# Designing an antibody Fv against a DUF4160 domain protein

The binder covered a patch made of a helical face, a strand near the N-terminus and neighbouring loops. The target was a DUF4160 domain-containing protein from Longimicrobium sp., and the binder was an antibody Fv. All structures and binding effects here were computed, not measured in a laboratory.

Target sequence: MPVVLRMDGFVFRVNTHDHPPPHVHVRVAGTWARIAVGPLRAEPYVMPGCTMRDKDVAGALEIARTCQAHLLSEWRNYHGGDH

Starting design: VH: EVQLQQSGPELVQPGASVKISCKTSGYTITDRSLHWVKQSHGKSLEWIGGIVPEIDIKSYKQSFKDKATLTVDKSSSTAYMELNSLTSEDSAVYYCATGPFRYWGQGTLVTVSA VL: DILLTQSPAILSVSPGERVSFSCRASQSVTKALHWFQQRINGSPRLLIEYADDLASGIPSRFSGSGSGTDFTLTINSVESEDIADYYCQQSLRLPKTFGSGTKLEIK

Folding the sequences together gives this model.
Amino acid sequence: MPVVLRMDGFVFRVNTHDHPPPHVHVRVAGTWARIAVGPLRAEPYVMPGCTMRDKDVAGALEIARTCQAHLLSEWRNYHGGDH
Amino acid sequence: EVQLQQSGPELVQPGASVKISCKTSGYTITDRSLHWVKQSHGKSLEWIGGIVPEIDIKSYKQSFKDKATLTVDKSSSTAYMELNSLTSEDSAVYYCATGPFRYWGQGTLVTVSA
Amino acid sequence: DILLTQSPAILSVSPGERVSFSCRASQSVTKALHWFQQRINGSPRLLIEYADDLASGIPSRFSGSGSGTDFTLTINSVESEDIADYYCQQSLRLPKTFGSGTKLEIK
């Protein structure tokens, strides 16, 4: 899974073959979450199956909101959404 | 040791611009977001905006969108904030800080004289 | 914007007393609420991250609690070096916002 953002100790990756909704895989300190990042008009949210502590979820969501357009663009780049 | 070193105090006239620098060391500038905060004398802290240097994404509080411009020079590990069209209401101490606000610069006093 | 309301504006206590600072958010910030100390002529200093996580190098007399909209910073035995302004700050939503602050005075 290619890394699409490193920020504040979080590593955001996109799976190159995955299915909607558009989402990223986020890791911090050996824990992980999947965060839905599309569409731009909707706020990012944590998908089921998270192993992060609540404080780390809050940190990851802050970054995802700030960088949402970038994360969604990277997901679309690997899933053929650009023509 | 992480350090944020800001440029020195500025005394400026109304209508002028000022560019404040924030030189970072002790970490790679692209590893953290960088934020700017205003504190008017005797008042609370107000977030101006932030930058994600790795991907050059900027966020501003709406009231600062036409006032402040945030940039980063990765080669010198230095962030900048430019404030334009200064008025007396812009007189304040301005801080840079890493996300998530763990490390702060020493502050830069900007005084806009009438 | 998420408004953070700190109360009281001023706390005046004697050395050794327990003191608590209140911060209320206008909407839930989950645990994305942080506490800062600012001494006179100083930069803000991070005390507590994410409601209850003590920052590195901060004395254990400081603690935090809360989630959602109601948060508390506590100093269990106030020392003279704790004379400062105290601010809460939320990071869940942009724009990031700070509370109006509580000034701690030592009698």

Binder residues are labelled VH or VL and numbered sequentially along each chain, without an antibody numbering scheme. Each round mutated the template, meaning the best design so far, and was compared with it.

## Round 1: VH Gly99 to Asp

VH Gly99, in CDR-H3, only grazed target Asp8. With Asp in its place, predicted binding held about level, and the template was kept. The new carboxylate sat near the like charge of target Asp8, while VH Ser33 gained a hydrogen bond to that residue. The two effects may have cancelled.

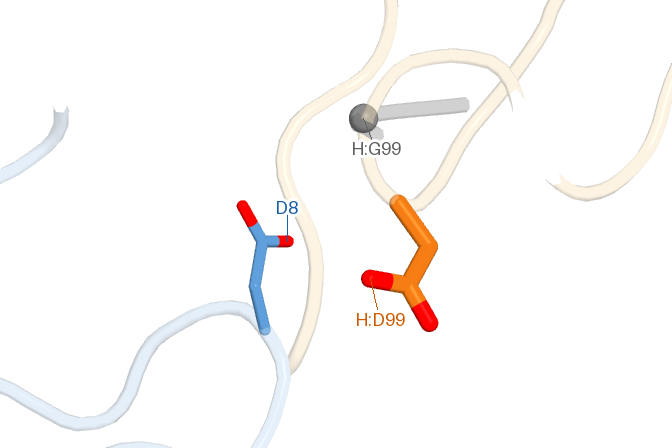
VH Gly99 to Asp beside target Asp8, with the old side chain gray, the new one orange and the target's residues blue. Here and below, any dashes link polar atoms that lie close in one sampled model; the text follows the consensus of the predictions, so the two can differ.

## Round 2: VH Val52 to Ala and VL Tyr50 to Glu

VH Val52, in CDR-H2, rested against target Met7 and Cys67, and VL Tyr50, in CDR-L2, lay over target Lys55, Ala58 and Gly59. For the double variant, predicted binding deteriorated sharply, and the pair was dropped. No reliable complex emerged. Both mutations removed nonpolar surface from the interface, but their shares of the loss could not be separated.

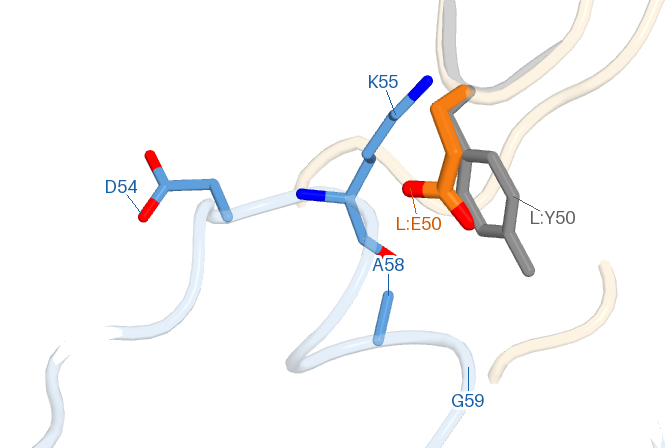
VL Tyr50 to Glu, with target Asp54, Lys55, Ala58 and Gly59.

## Round 3: VH Asp31 to Ile and VL Ala32 to Trp

VH Asp31, in CDR-H1, made a backbone-to-backbone hydrogen bond with target Asp8, and VL Ala32, in CDR-L1, just reached target Ala58. Introducing Ile and Trp, respectively, greatly lowered predicted binding, so neither was kept. The variant could not be placed on the target with confidence. Ile might have disturbed its loop, or Trp might have been too bulky.

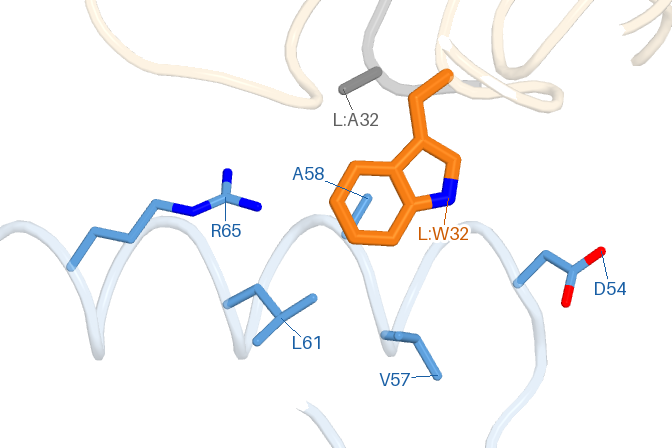
VL Ala32 to Trp, with target Asp54, Val57, Ala58, Leu61 and Arg65.

## Round 4: VL Thr30 to Lys

VL Thr30, in CDR-L1, had no consistent contact with the target. When it became Lys, predicted binding stayed put, as did the template. The longer, positive side chain found no partner either, and probably remained in solvent.

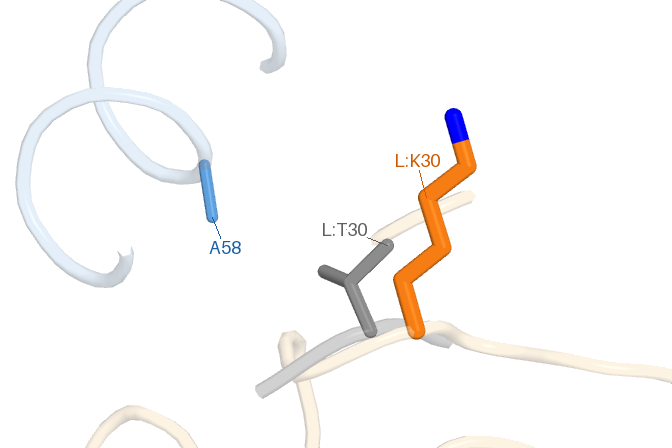
VL Thr30 to Lys, with target Ala58.

## Round 5: VL Tyr50 to Ile and VL Leu92 to Phe

VL Tyr50 covered target Lys55, Ala58 and Gly59. VL Leu92, in CDR-L3, leaned on target Arg65 and hydrogen-bonded to it through the backbone. The predicted consequence of these two mutations was much worse binding, and both were discarded. The modelled pose was too uncertain to read. Both variants lacking VL Tyr50 had fared badly, hinting that a flat ring suited the small helix residues, but each carried a second mutation.

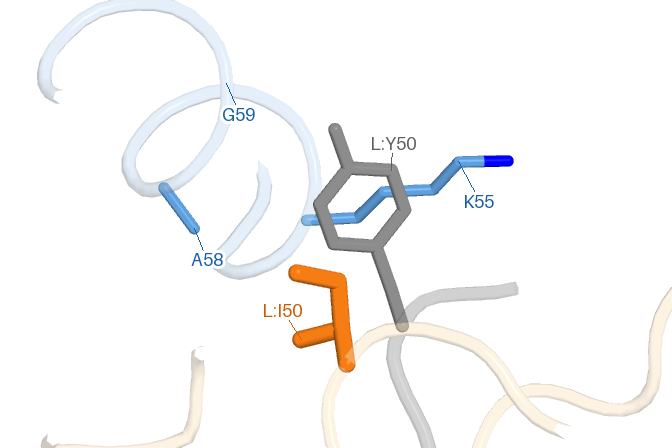
VL Tyr50 to Ile, with target Lys55, Ala58 and Gly59.

## Round 6: VL Ala32 to Tyr

The methyl group of VL Ala32 made only faint contact with target Ala58. For the Tyr variant, predicted binding improved, and it became the template.

Tyr lay against target Ala58, Glu62 and Arg65 and hydrogen-bonded to the Ala58 backbone, apparently filling empty space along the helix. VL Tyr50 gained a hydrogen bond to target Glu62, and VL Arg93 was no longer near the like charge of target Arg65. In exchange, VH Ser33 lost its backbone hydrogen bond to target Asp8, and VH Ile57 lost touch with target Cys67.

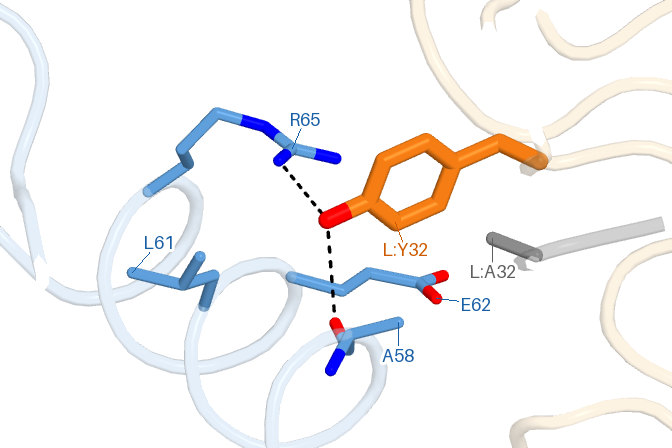
VL Ala32 to Tyr, with target Ala58, Leu61, Glu62 and Arg65.

## Round 7: VH Ser33 to Arg

VH Ser33, in CDR-H1, now only brushed target Met7 and Asp8. Introducing Arg raised predicted binding, and the mutation was carried forward.

Arg formed salt bridges with target Asp8 and Glu62, restored the backbone hydrogen bond to Asp8, and nestled against Met7, Asp8 and Ile63. Its length and positive charge probably suited the gap between the acidic loop and helix residues, outweighing the loss of packing between VL Tyr32 and target Arg65.

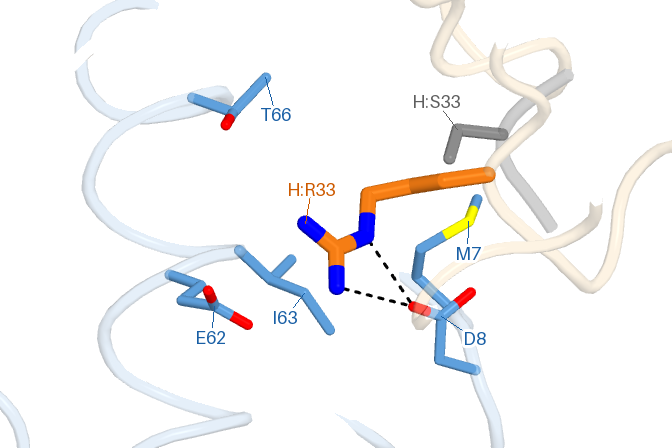
VH Ser33 to Arg, with target Met7, Asp8, Glu62, Ile63 and Thr66.

## Round 8: VH Arg33 to Trp

VH Arg33 linked target Asp8 and Glu62 while touching Met7 and Ile63. When it became Trp, predicted binding went down steeply, so Arg stayed. No dependable pose was found. A rigid, neutral indole could not form salt bridges and may have crowded a site that had accepted both small Ser and flexible Arg.

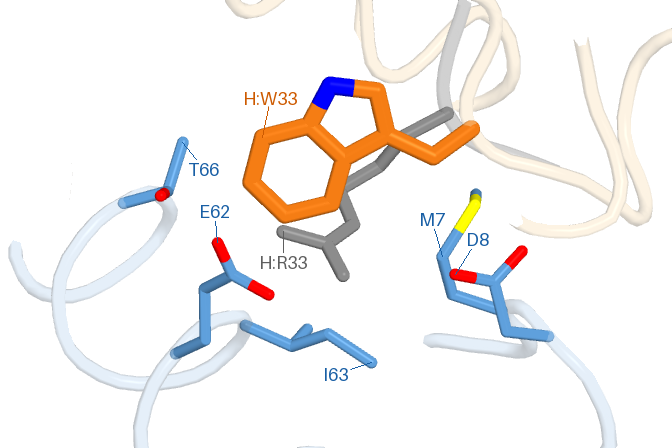
VH Arg33 to Trp, with target Met7, Asp8, Glu62, Ile63 and Thr66.

## Round 9: VL Asp53 to Ser

VL Asp53, in CDR-L2, touched target Lys55, though their salt bridge from the starting design was no longer present. With Ser here, binding was predicted to improve, and the variant became the template.

Ser still touched target Lys55. Elsewhere, VL Tyr32 gained a hydrogen bond to target Arg65, and VH Arg33 lost contact with target Ile63. Shedding an unpaired negative charge may have helped, but the local contacts did not explain the gain.

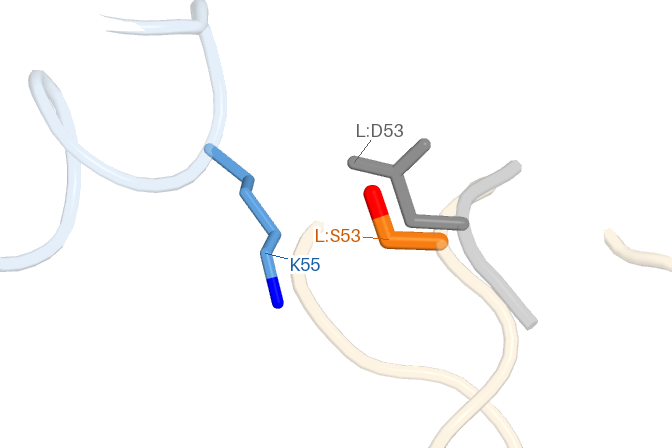
VL Asp53 to Ser, with target Lys55.

## Round 10: VH Val52 to Ala

VH Val52 sat against the sulfur-containing side chains of target Met7 and Cys67. For the Ala variant, this time made alone, predicted binding deteriorated, and Val was retained.

Ala scarcely reached target Met7 and missed Cys67. VH Arg32 and VH Glu54 gained contacts with target Asp8 and Arg6, respectively, while VL Tyr50 and VL Ser91 lost hydrogen bonds to target Glu62. An underfilled hydrophobic spot may have let the Fv shift.

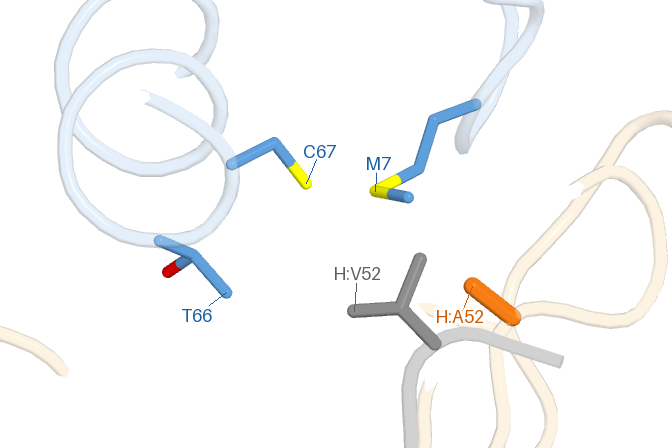
VH Val52 to Ala, with target Met7, Thr66 and Cys67.

## Round 11: VH Val52 to Thr

VH Val52, still in contact with target Met7 and Cys67, was next exchanged for a residue of similar shape. Introducing Thr lowered predicted binding by a large margin, and the template stood.

Thr kept the contact with target Met7 but not Cys67. Since the drop exceeded that for Ala, lost volume seemed an insufficient explanation. Burying a hydroxyl among nonpolar groups probably added a cost.

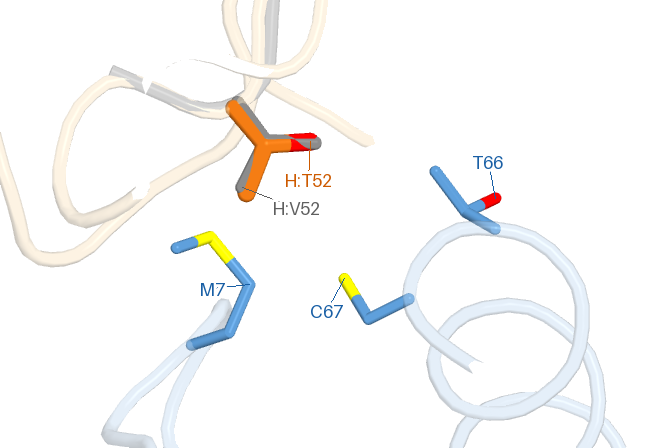
VH Val52 to Thr, with target Met7, Thr66 and Cys67.

## Round 12: VH Glu54 to Gln and VL Ser91 to Thr

VH Glu54, in CDR-H2, touched target Leu5, and VL Ser91, in CDR-L3, hydrogen-bonded to target Glu62. When both mutations were made, predicted binding went up, and both entered the template.

Gln lay along target Leu5 and Arg6 and hydrogen-bonded to the Arg6 backbone. Thr preserved the bond to target Glu62, and VL Tyr32 gained packing against that residue. A neutral amide may have suited the strand, and the added methyl may have steadied CDR-L3, but neither mutation was tested alone.

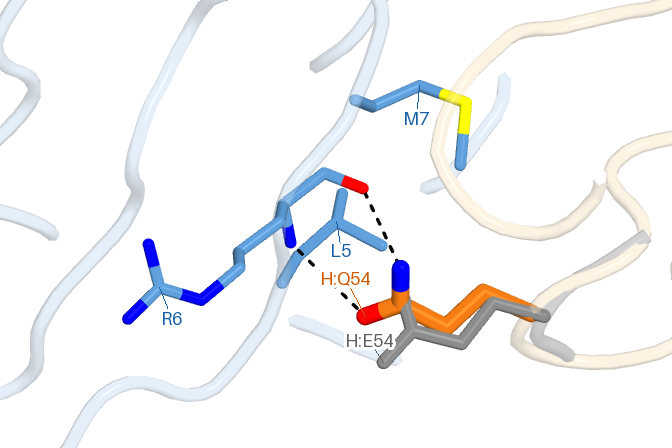
VH Glu54 to Gln, with target Leu5, Arg6 and Met7.

## Round 13: VL Tyr32 to Leu

VL Tyr32 spanned target Ala58, Glu62 and Arg65, with hydrogen bonds to the Ala58 backbone and to Arg65. The predicted consequence of Leu was worse binding, so Tyr remained.

Leu touched only target Ala58. VL Tyr50 also lost its hydrogen bond to target Glu62, VH Arg33 its packing against Glu62, and VL Ser53 its contact with target Lys55. Like the original Ala, Leu seemed to lack the reach and hydroxyl that this site favored.

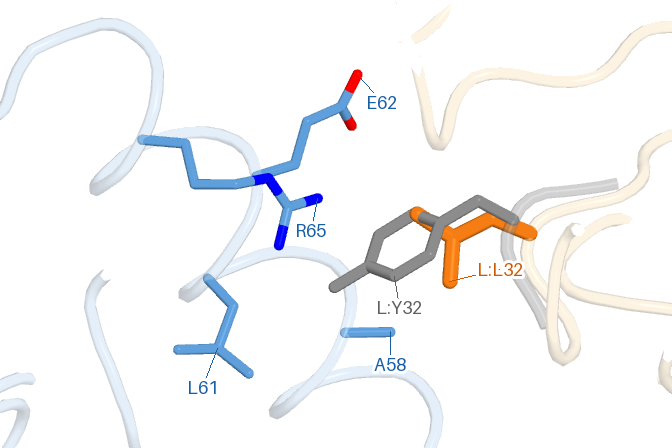
VL Tyr32 to Leu, with target Ala58, Leu61, Glu62 and Arg65.

## Round 14: VL Ser53 to Phe

VL Ser53 lay against target Lys55. For the Phe variant, predicted binding persisted essentially unchanged, and Ser was kept. The ring touched the same lysine and nothing new. Size appeared to matter little here, since a small and a large neutral residue performed alike.

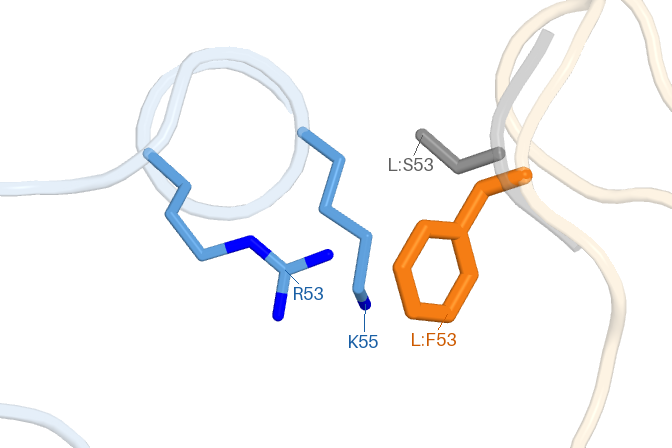
VL Ser53 to Phe, with target Arg53 and Lys55.

## Round 15: VL Glu49 to Gly

VL Glu49, a framework residue, formed a salt bridge with target Lys55. Introducing Gly left predicted binding intact, and the template did not change. Gly made no lasting contact, which suggested that the salt bridge contributed little, as is common for ion pairs exposed to water.

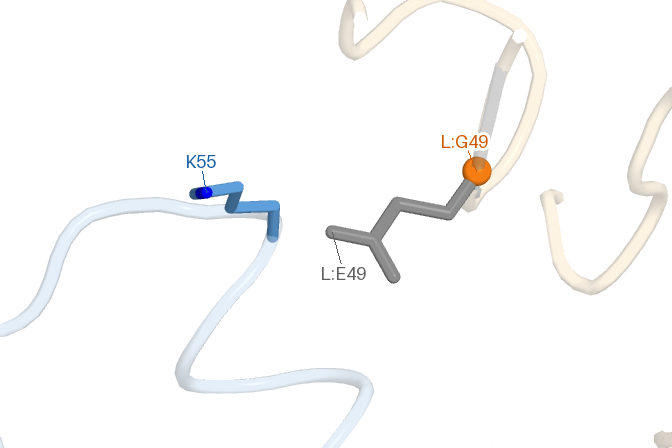
VL Glu49 to Gly, with target Lys55.

## Round 16: VH Asp31 to Glu and VH Leu34 to Met

VH Asp31 bonded to target Asp8 backbone to backbone, while VH Leu34, also in CDR-H1, did not engage the target. With Glu and Met in their places, predicted binding stayed about level, and neither was adopted.

Glu kept the backbone bond and reached target Arg6, while Met remained out of contact. VL Tyr32 lost its packing against target Glu62, and VL Thr91 its hydrogen bond to it, possibly offsetting the new contact.

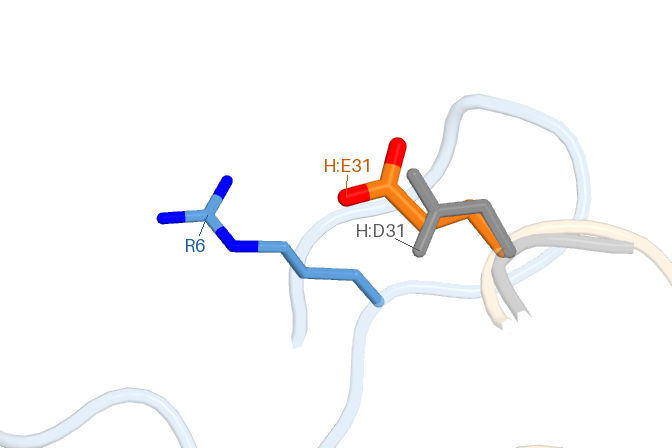
VH Asp31 to Glu, with target Arg6.

## Round 17: VL Ala55 to Glu

VL Ala55, in CDR-L2, made no regular contact with the target. With Glu there, predicted binding held, and the template was unchanged. The added carboxylate was apparently too far away to find a partner.

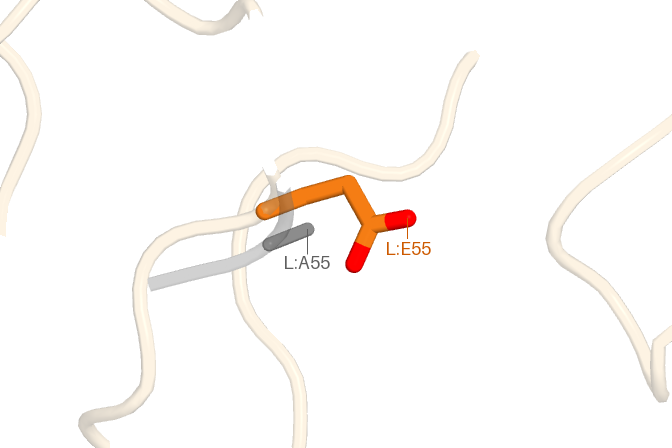
VL Ala55 to Glu, with no target residue close enough to be drawn.

## Round 18: VH Arg102 to Asp

VH Arg102, in CDR-H3, also stood clear of the target. For the Asp variant, predicted binding remained about the same, and Arg was kept. Asp formed no persistent contact, and although VH Arg33 lost packing against target Glu62, the charge reversal seemed too remote to matter much.

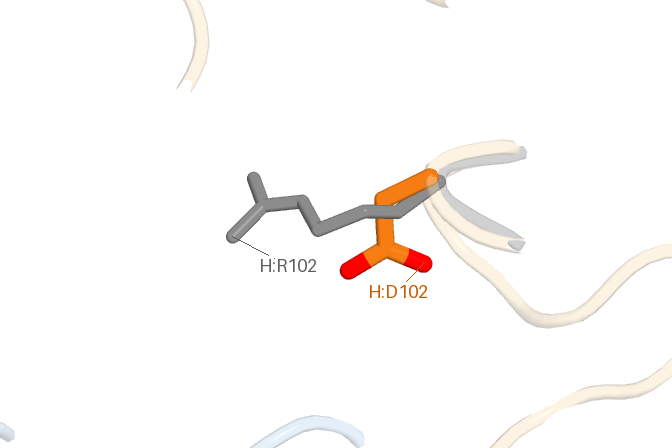
VH Arg102 to Asp, with no target residue close enough to be drawn.

## The final design

The best design was the template from round 12. It carried VH Ser33 to Arg, VH Glu54 to Gln, VL Ala32 to Tyr, VL Asp53 to Ser and VL Ser91 to Thr. Its interface was modelled with confidence, and it was predicted to bind far better than the starting design.

Final sequence: VH: EVQLQQSGPELVQPGASVKISCKTSGYTITDRRLHWVKQSHGKSLEWIGGIVPQIDIKSYKQSFKDKATLTVDKSSSTAYMELNSLTSEDSAVYYCATGPFRYWGQGTLVTVSA VL: DILLTQSPAILSVSPGERVSFSCRASQSVTKYLHWFQQRINGSPRLLIEYADSLASGIPSRFSGSGSGTDFTLTINSVESEDIADYYCQQTLRLPKTFGSGTKLEIK

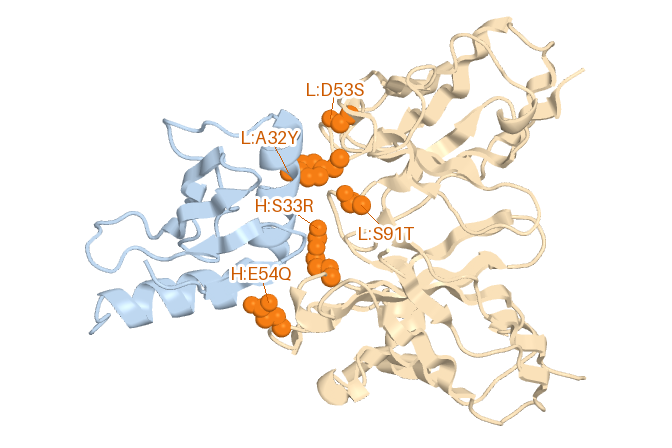
The whole final complex, with the target pale blue, the binder pale orange and the side chains that differ from the start as orange spheres.

## What the predictions favored for this target

The predictions favored a long, positive side chain at VH 33, where Arg joined target Asp8 and Glu62. Target Glu62 was a polar hub, also pairing with VL Lys96 and accepting hydrogen bonds from VL Tyr50 and VL Thr91. Along the helix, Tyr at VL 32 supplied both a ring and a hydroxyl for target Ala58, Glu62 and Arg65. Tyr at VL 50 looked worth keeping, although it was never mutated alone.

The hydrophobic patch of target Leu5, Met7 and Cys67 favored nonpolar Val at VH 52, with the untested VH Ile55 alongside. Gln at VH 54 and Thr at VL 91 were favored as a pair. At VL 53, neutral Ser was preferred to Asp, and Phe did about as well as Ser.

The predictions argued against Trp at VH 33, a smaller or polar residue at VH 52, and Ala or Leu at VL 32. The salt bridge from VL Glu49 appeared dispensable, and adding or reversing charge at VH 99, VH 102, VL 30 or VL 55 brought no predicted benefit.